Researcher: The target is an Agenet-like domain-containing protein: MKSKIFLAAGILAALVTSASAQTVGDWVLGNYKGGAYWFPGVVEKTGNGTVTVVYDDGDRETVGLTAVRPYDWMIGMKVECNFQGQGNWYPGTISALAGETIGIAYDDGDKETTKTGRCRSR

The starting nanobody is: EVQLQASGGGLVQAGGSLRLSCAASRSSVTINVMGWYRQAPGKQRELVASISRRGRTYYPDSVKGRFAISRDNAENTVYLQMNSLKPEDTAVYYCNTLTNRREEFWGQGTQVTVSS

The two are predicted to dock like this:
């Protein structure tokens, strides 16, 4: 009895979180091409076991449910951003966040107001 | 479309504690981030704590170690435990939410007054 209650509650909570996290229009983090980083985007459509994400930078990808998680970026969180869009990624801390506009205090002391599509998290 | 109701403010002596709570109304959207801000008269509103749906927290240095944020995802309620209170913590405290659609919603605020 006790093990069934523990197992059912834990497993059910995990399954419900995964199944209920993706609705068209949701802001999500997608694991772009299965790499090390998660990028912000919007759910464009859902399939049978799949989600199509339009990333904030304009790329599009259809992925399995394990490659999508809730968008949870917030002030104080560590991210990497493509400084001035020049192709190099630098670590920093989110200092402001409003829609797709994001403020970054870089670890080296530089600051930038940029777009979420130029940033990624682990 | 999300309404926030904050409570738990009041008057407390320096060194004391208060616990704020803030309940978000039911909605079709998911609340990804909940937070507490404060604003003293004549000052800018400042973040004092935030918490993600997965439980990741953030605190600025001015309150780190003294304040603890928590949330109950089933009740859409966020709490702020404030310990070792100082007169400079006196402010109106506002809760806010950031939804899974990147929409921001704010509560009316609750007054916290810390006397010396």
């Amino acid at each position: 009895m006790k093990s069934k209650i523990f197992l059912a509650a834990g497993i059910l909570a995990a399954l419900v979180t995964s199944a209920s996290a993706q609705t068209v229009g949701d802001w999500v983090l997608g694991n772009y091409k299965g790499g090390a980083y998660w990028f912000p985007g919007v759910v464009e459509k859902t399939g049978n076991g799949t989600v199509t994400v339009v990333y904030d930078d304009g790329d599009r990808e259809t992925v399995g449910l394990t490659a999508v998680r809730p968008y949870d970026w917030m002030i104080g969180m560590k991210v990497e951003c493509n400084f001035q869009g020049q192709g190099n990624w630098y670590p920093g801390t989110i200092s402001a966040l409003a829609g797709e506009t994001i403020g970054i205090a870089y670890d080296d002391g530089d600051k930038e107001t940029t777009k979420t599509g130029r940033c990624r998290s682990r | 479309e999300v309404q926030l109701q904050a409570s738990g403010g009041g008057l407390v002596q320096a060194g004391g504690s208060l616990r704020l709570s803030c309940a978000a109304s039911r909605s079709s959207v998911t609340i990804n981030v909940m937070g507490w801000y404060r604003q003293a008269p004549g000052k800018q509103r400042e973040l004092v704590a935030s918490i993600s749906r997965r439980g990741r927290t953030y605190y600025p240095d001015s309150v780190k170690g003294r304040f603890a944020i928590s949330r109950d995802n089933a009740e859409n309620t966020v709490y702020l435990q404030m310990n070792s209170l100082k007169p400079e913590d006196t402010a109106v405290y506002y809760c806010n939410t950031l939804t899974n659609r990147r929409e921001e919603f704010w509560g009316q605020g609750t007054q916290v007054t810390v006397s010396s």

Modeller: All structures and outcomes here are computational predictions, not measurements.

Researcher: How should the binder mutant Y58F rank against the starting design?

Modeller: About level in predicted binding, so the start remains the running best. The mutation removes a hydroxyl from a CDR2 ring. Neither version has a reliable pose to show what that hydroxyl does.

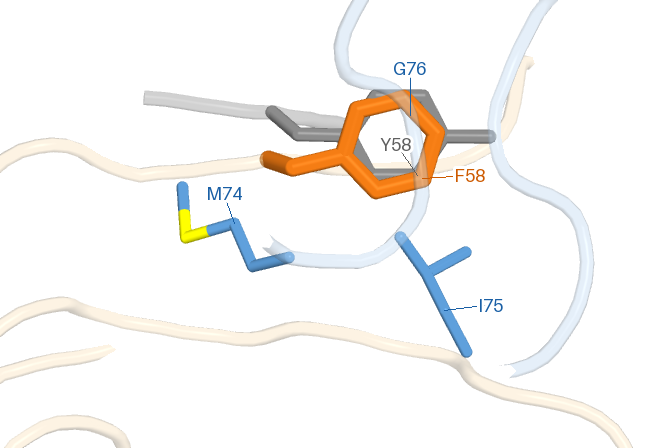
Y58F near target M74, I75 and G76, with the old side chain gray, the new one orange and target residues blue. Each close-up shows one of several predicted models, with close polar atoms joined by dashes; some don't hold up in repeat predictions, and the text doesn't count them.

Researcher: With V33A+R101G, is binding tightened or loosened?

Modeller: Loosened, by the look of the prediction. A hydrophobic CDR1 side chain shrinks, and CDR3 trades a positive charge for flexible glycine. The placement is uncertain before and after, and neither mutation can be blamed alone.

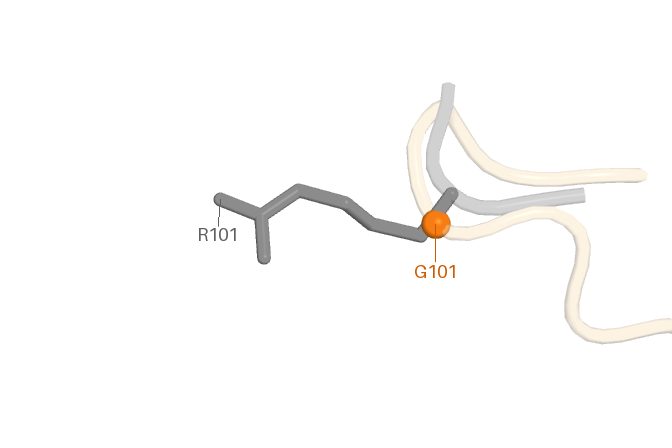
R101G, with the old binder overlaid on the new pose and no target residue close enough to draw.

Researcher: Gain, loss or no change from N32I?

Modeller: A predicted loss. Isoleucine removes a hydrogen-bonding amide from CDR1. That may matter, but with no trustworthy pose for either design, it is only an inference.

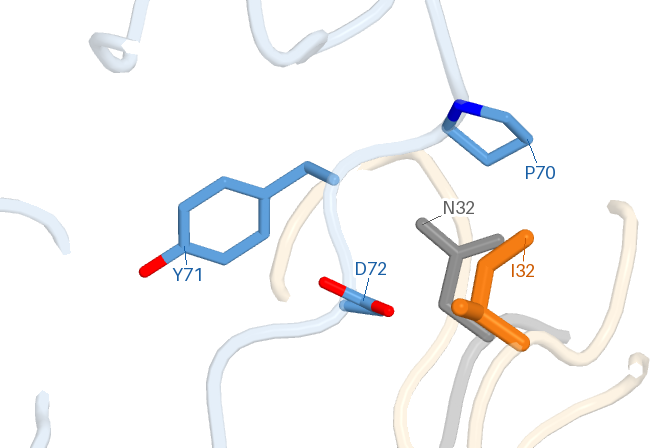
N32I near target P70, Y71 and D72.

Researcher: Is R102Y likely to gain or lose affinity?

Modeller: It is expected to lose affinity. A flexible, charged CDR3 side chain becomes a bulky aromatic one. Neither design settles convincingly on the target, so contacts offer no explanation.

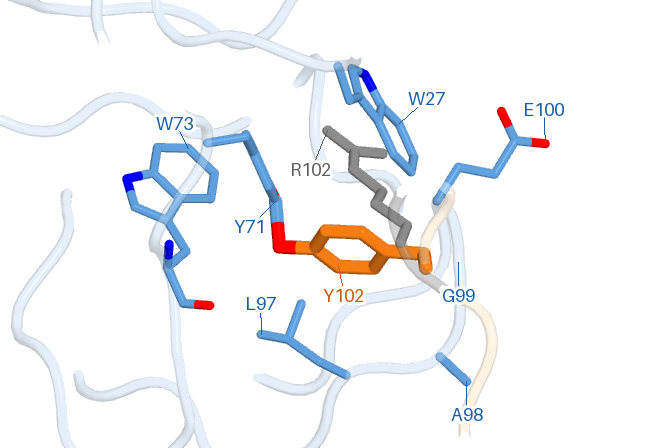
R102Y with target residues including W27, Y71 and E100.

Researcher: Would you expect N100Y+R101F to destabilise the complex?

Modeller: Yes, it is predicted to be less stable. Adjacent polar CDR3 residues become aromatic, giving up an amide and a charge. Both poses are uncertain, and the mutations' effects cannot be separated.

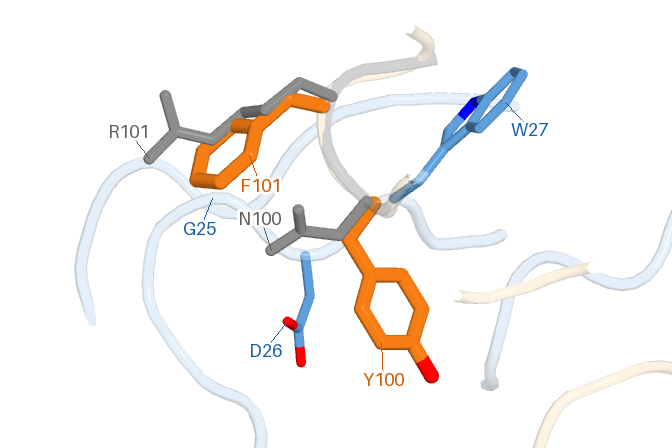
N100Y+R101F near target G25, D26 and W27, with the old binder overlaid on the new pose.

Researcher: Where does R102F rank against the running best?

Modeller: Below it in predicted binding, again without a dependable pose. Phenylalanine and tyrosine both lose at this CDR3 position, which suggests that tyrosine's hydroxyl is not the sole problem.

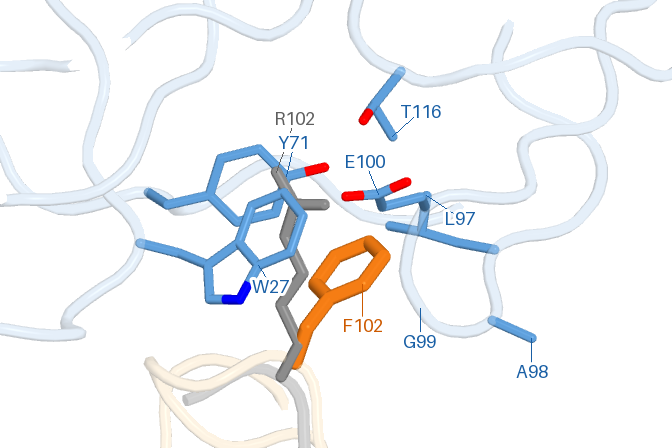
R102F with target residues including W27, Y71 and G99.

Researcher: Does R56V tighten or loosen binding?

Modeller: It tightens predicted binding and becomes the running best. A credible pose now emerges, with the CDR2 valine resting against target M74 and M77. A small hydrophobic side chain plausibly suits those methionines in this orientation, though the arginine's earlier placement is unknown.

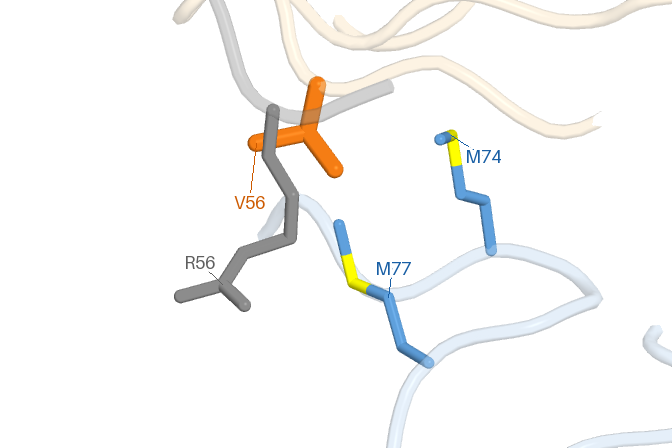
R56V beside target M74 and M77.

Researcher: Is N32F on that background a gain, a loss or neither?

Modeller: A computed loss. Binder N32 in CDR1 hydrogen-bonds to the backbone of target Y71, and with phenylalanine the pose becomes uncertain. Since isoleucine also loses here, the position probably needs its small polar amide.

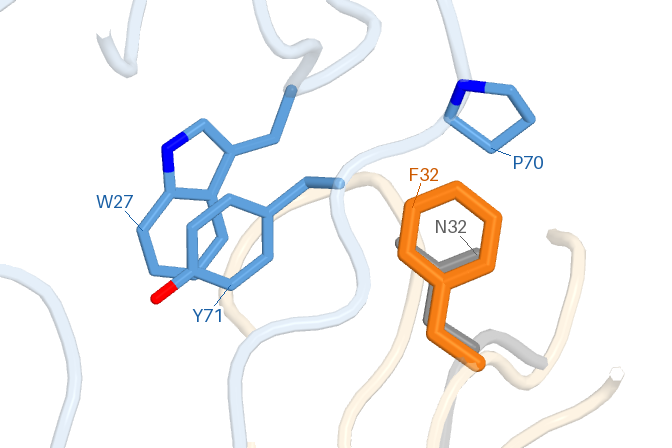
N32F near target W27, P70 and Y71.

Researcher: Assess whether R102I+E104H is likely to gain or lose affinity.

Modeller: It is predicted to gain, and both CDR3 mutations carry forward. Binder R102 lies against target W27 and E100 and forms salt bridges with target D56 and E100. Isoleucine gives up those bridges and nestles against target W27, Y71 and G99. Binder E104 has no persistent contact, while histidine just grazes target M74 and L97.

The pose also shifts. Binder V33 gains contact with target D72, and framework Y37 meets target M74 and hydrogen-bonds to the backbone of target I75. Binder L47 leaves target I75, and binder V56 leaves both methionines. Compact isoleucine may fit the aromatic patch better than the rings tried earlier, but the background differs and neither mutation is isolated.

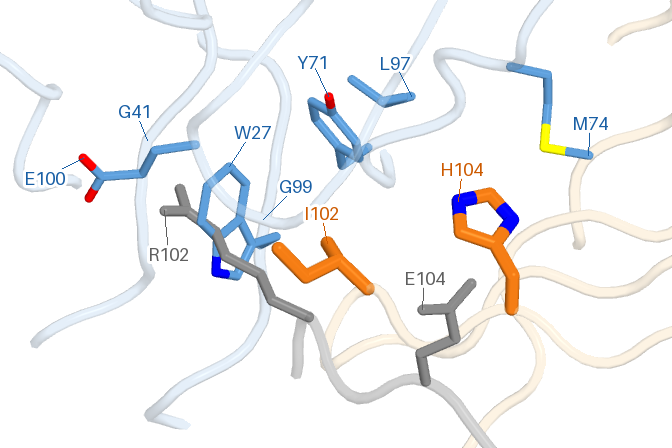
R102I+E104H with target residues including W27, Y71, M74 and L97.

Researcher: Would N100M destabilise this complex?

Modeller: Yes, severely, according to the prediction. Binder N100 in CDR3 sits against target D26 and hydrogen-bonds to it, while its backbone bonds to that of target W27. Methionine leaves no reliable pose, perhaps because the amide's bond helps hold the backbones together.

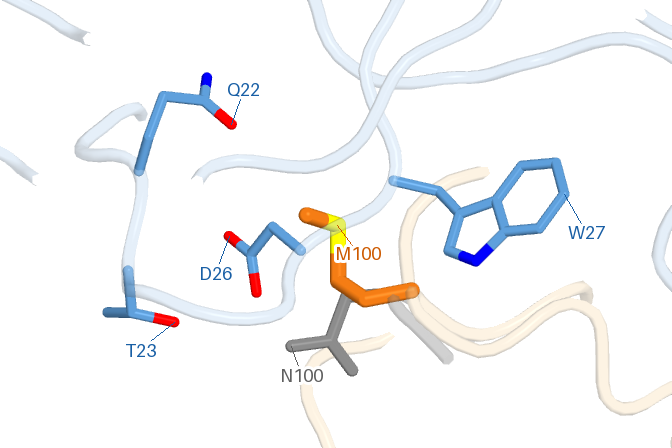
N100M overlaid on the earlier pose, near target Q22, T23, D26 and W27.

Researcher: How does S52K compare with the running best?

Modeller: Far below it in modelled binding. The CDR2 serine only brushes target D72. Lysine could in principle pair with that aspartate, yet the mutant has no clear placement. The space may be too tight for a long side chain.

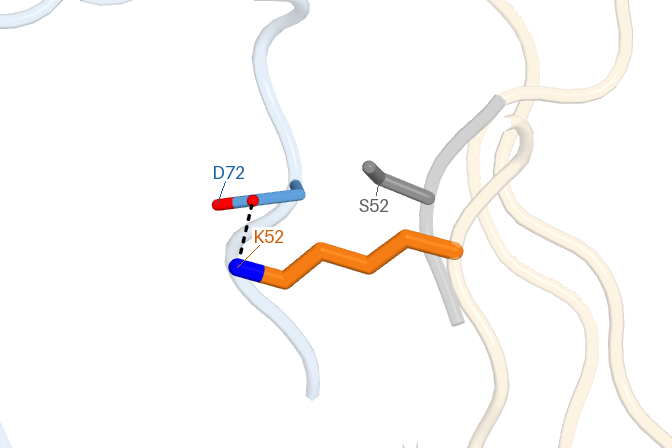
S52K beside target D72.

Researcher: With S52I, is binding tighter or looser?

Modeller: Much looser, as predicted here. Serine's light touch on target D72 gives way to an unresolved pose. Charged and hydrophobic replacements both lose, pointing to size or the missing hydroxyl as a possible cause.

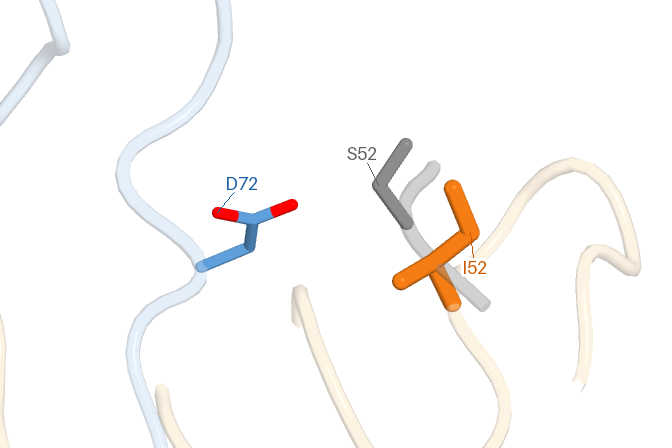
S52I beside target D72.

Researcher: Gain, loss or no change from V33K?

Modeller: A large predicted loss. This CDR1 valine fits against target D72 and M74, and the lysine mutant has no convincing pose. Despite the nearby aspartate, burying a long, charged side chain beside methionine is probably costly.

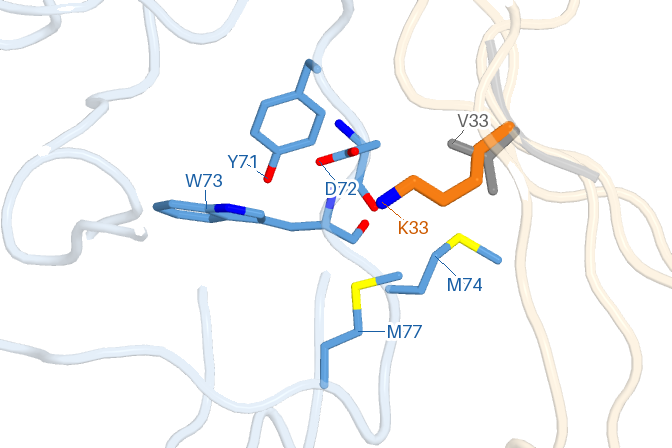
V33K overlaid on the earlier pose, with target residues including D72 and M74.

Researcher: Is affinity likely to rise or fall with Y58L?

Modeller: It is expected to fall sharply. Binder Y58 in CDR2 leans on target M77 and hydrogen-bonds to the backbone of target K78. Leucine has neither ring nor hydroxyl, and the pose becomes doubtful. The neutral Y58F result hints that the ring matters more, but it comes from a design with no settled pose.

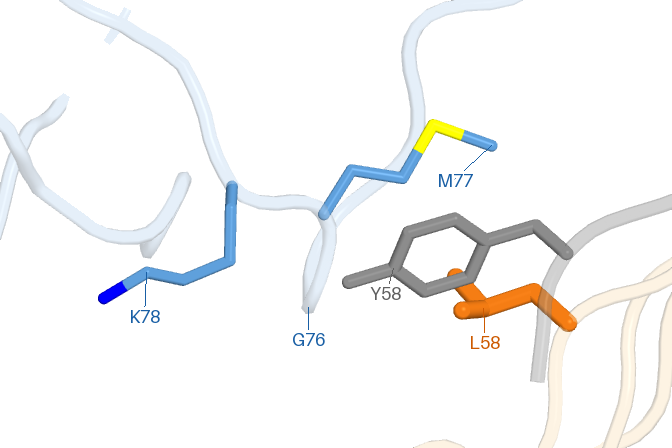
Y58L near target G76, M77 and K78.

Researcher: Do you expect Y58H+L98R to destabilise the complex?

Modeller: Yes, the modelled complex is far less stable, with no dependable placement. Histidine may not reproduce the tyrosine's contacts with target M77 and K78. In CDR3, arginine puts a charge where leucine lies against target Y71, D72 and M74. Either mutation, or both, could be responsible.

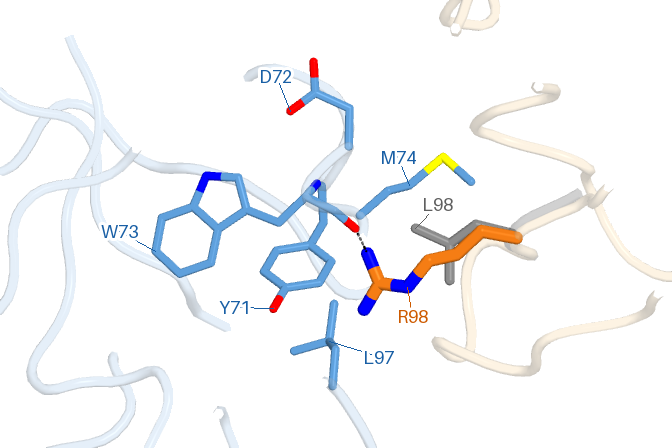
L98R with target residues including Y71, D72 and M74.

Researcher: How should V56R rank against the running best?

Modeller: Far above it in predicted binding, so this return to the original residue is kept. Since the pose shifted, the CDR2 valine has had no lasting contact. Arginine reaches the backbone of target R122 with a hydrogen bond and lies against target R69, despite their like charges. Binder R54 meanwhile loses its contact with target R69. The preference at position 56 seems to depend on the pose, with reach now counting for more than hydrophobicity.

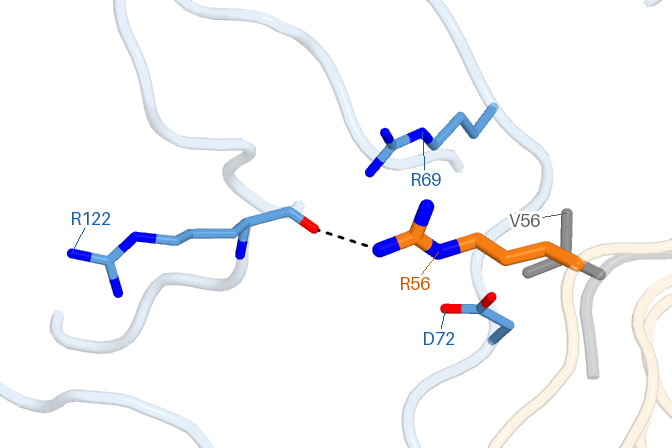
V56R near target R69, D72 and R122.

Researcher: Is binding tightened or loosened by R54D?

Modeller: Tightened, going by the prediction, and the mutant becomes the running best. Binder R54 in CDR2 touches target S20 and P70 and hydrogen-bonds to the backbone of target V68. Aspartate keeps only the P70 contact, and binder R56 loses its bond to target R122. Those losses don't explain the gain. Aspartate may ease the crowding of positive charge around target R69, although no salt bridge to it appears.

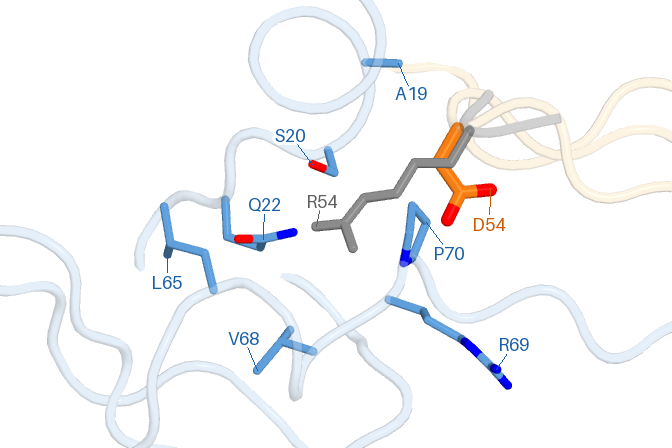
R54D with target residues including S20, V68, R69 and P70.

Researcher: On this background, is S52I a gain, a loss or no change?

Modeller: A predicted loss, milder than before, and it is not kept. Serine now rests against target D72, while isoleucine contacts both target P70 and D72. Binder L98 also gains contact with target D72. However, binder Y58 loses its packing on target M77 and its bond to the K78 backbone, and binder H104 leaves target M74. The added bulk seems to buy local contact at the expense of the fit elsewhere.

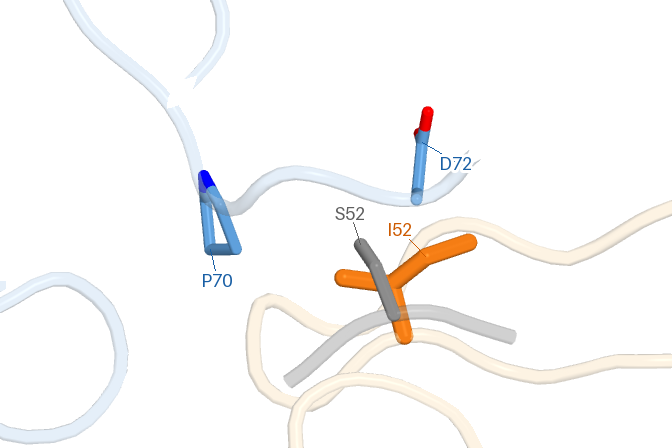
S52I beside target P70 and D72.

Researcher: Which design is best overall?

Modeller: The one carrying R54D+R102I+E104H, with position 56 back to arginine. Its predicted binding is far better than the start's, and its interface is modelled with confidence.

Its sequence is: EVQLQASGGGLVQAGGSLRLSCAASRSSVTINVMGWYRQAPGKQRELVASISRDGRTYYPDSVKGRFAISRDNAENTVYLQMNSLKPEDTAVYYCNTLTNRIEHFWGQGTQVTVSS

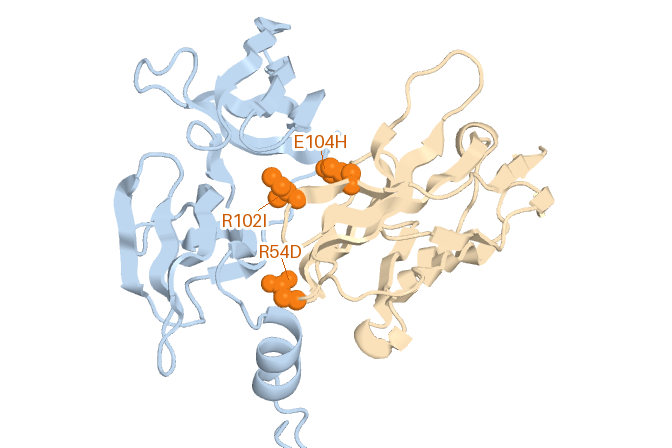
The whole final complex, with the target pale blue, the binder pale orange and side chains that differ from the start as orange spheres.

Researcher: What does this target want from a binder?

Modeller: The predictions favor hydrophobic packing along target Y71 to M77, supported by hydrogen bonds to the target's backbone. Binder V33, Y37, L98 and H104 gather around target M74, and framework L47 covers target G76. Binder Y37 and Y58 combine ring packing with bonds to the backbones of target I75 and K78, respectively. At binder position 102, isoleucine fits against target W27 and Y71, though its benefit is seen only together with E104H.

Around target D26, they favor polar partners: binder N100 hydrogen-bonds to it, while binder R53 and R101 form salt bridges with it and bond to nearby target backbone. Binder N32 supplies an amide for the backbone of target Y71. In CDR2, the preferred combination is a small serine at 52, aspartate at 54 and, in the final pose, arginine at 56.

The predictions argue against bulk at binder position 52, hydrophobic replacements at 32 or 100, lysine at 33 and leucine at 58. Aromatic rings at 102 also lose, at least on the starting design. A nearby opposite charge or an extra contact is no guarantee of a gain, and once the pose shifts, an earlier choice is worth testing again.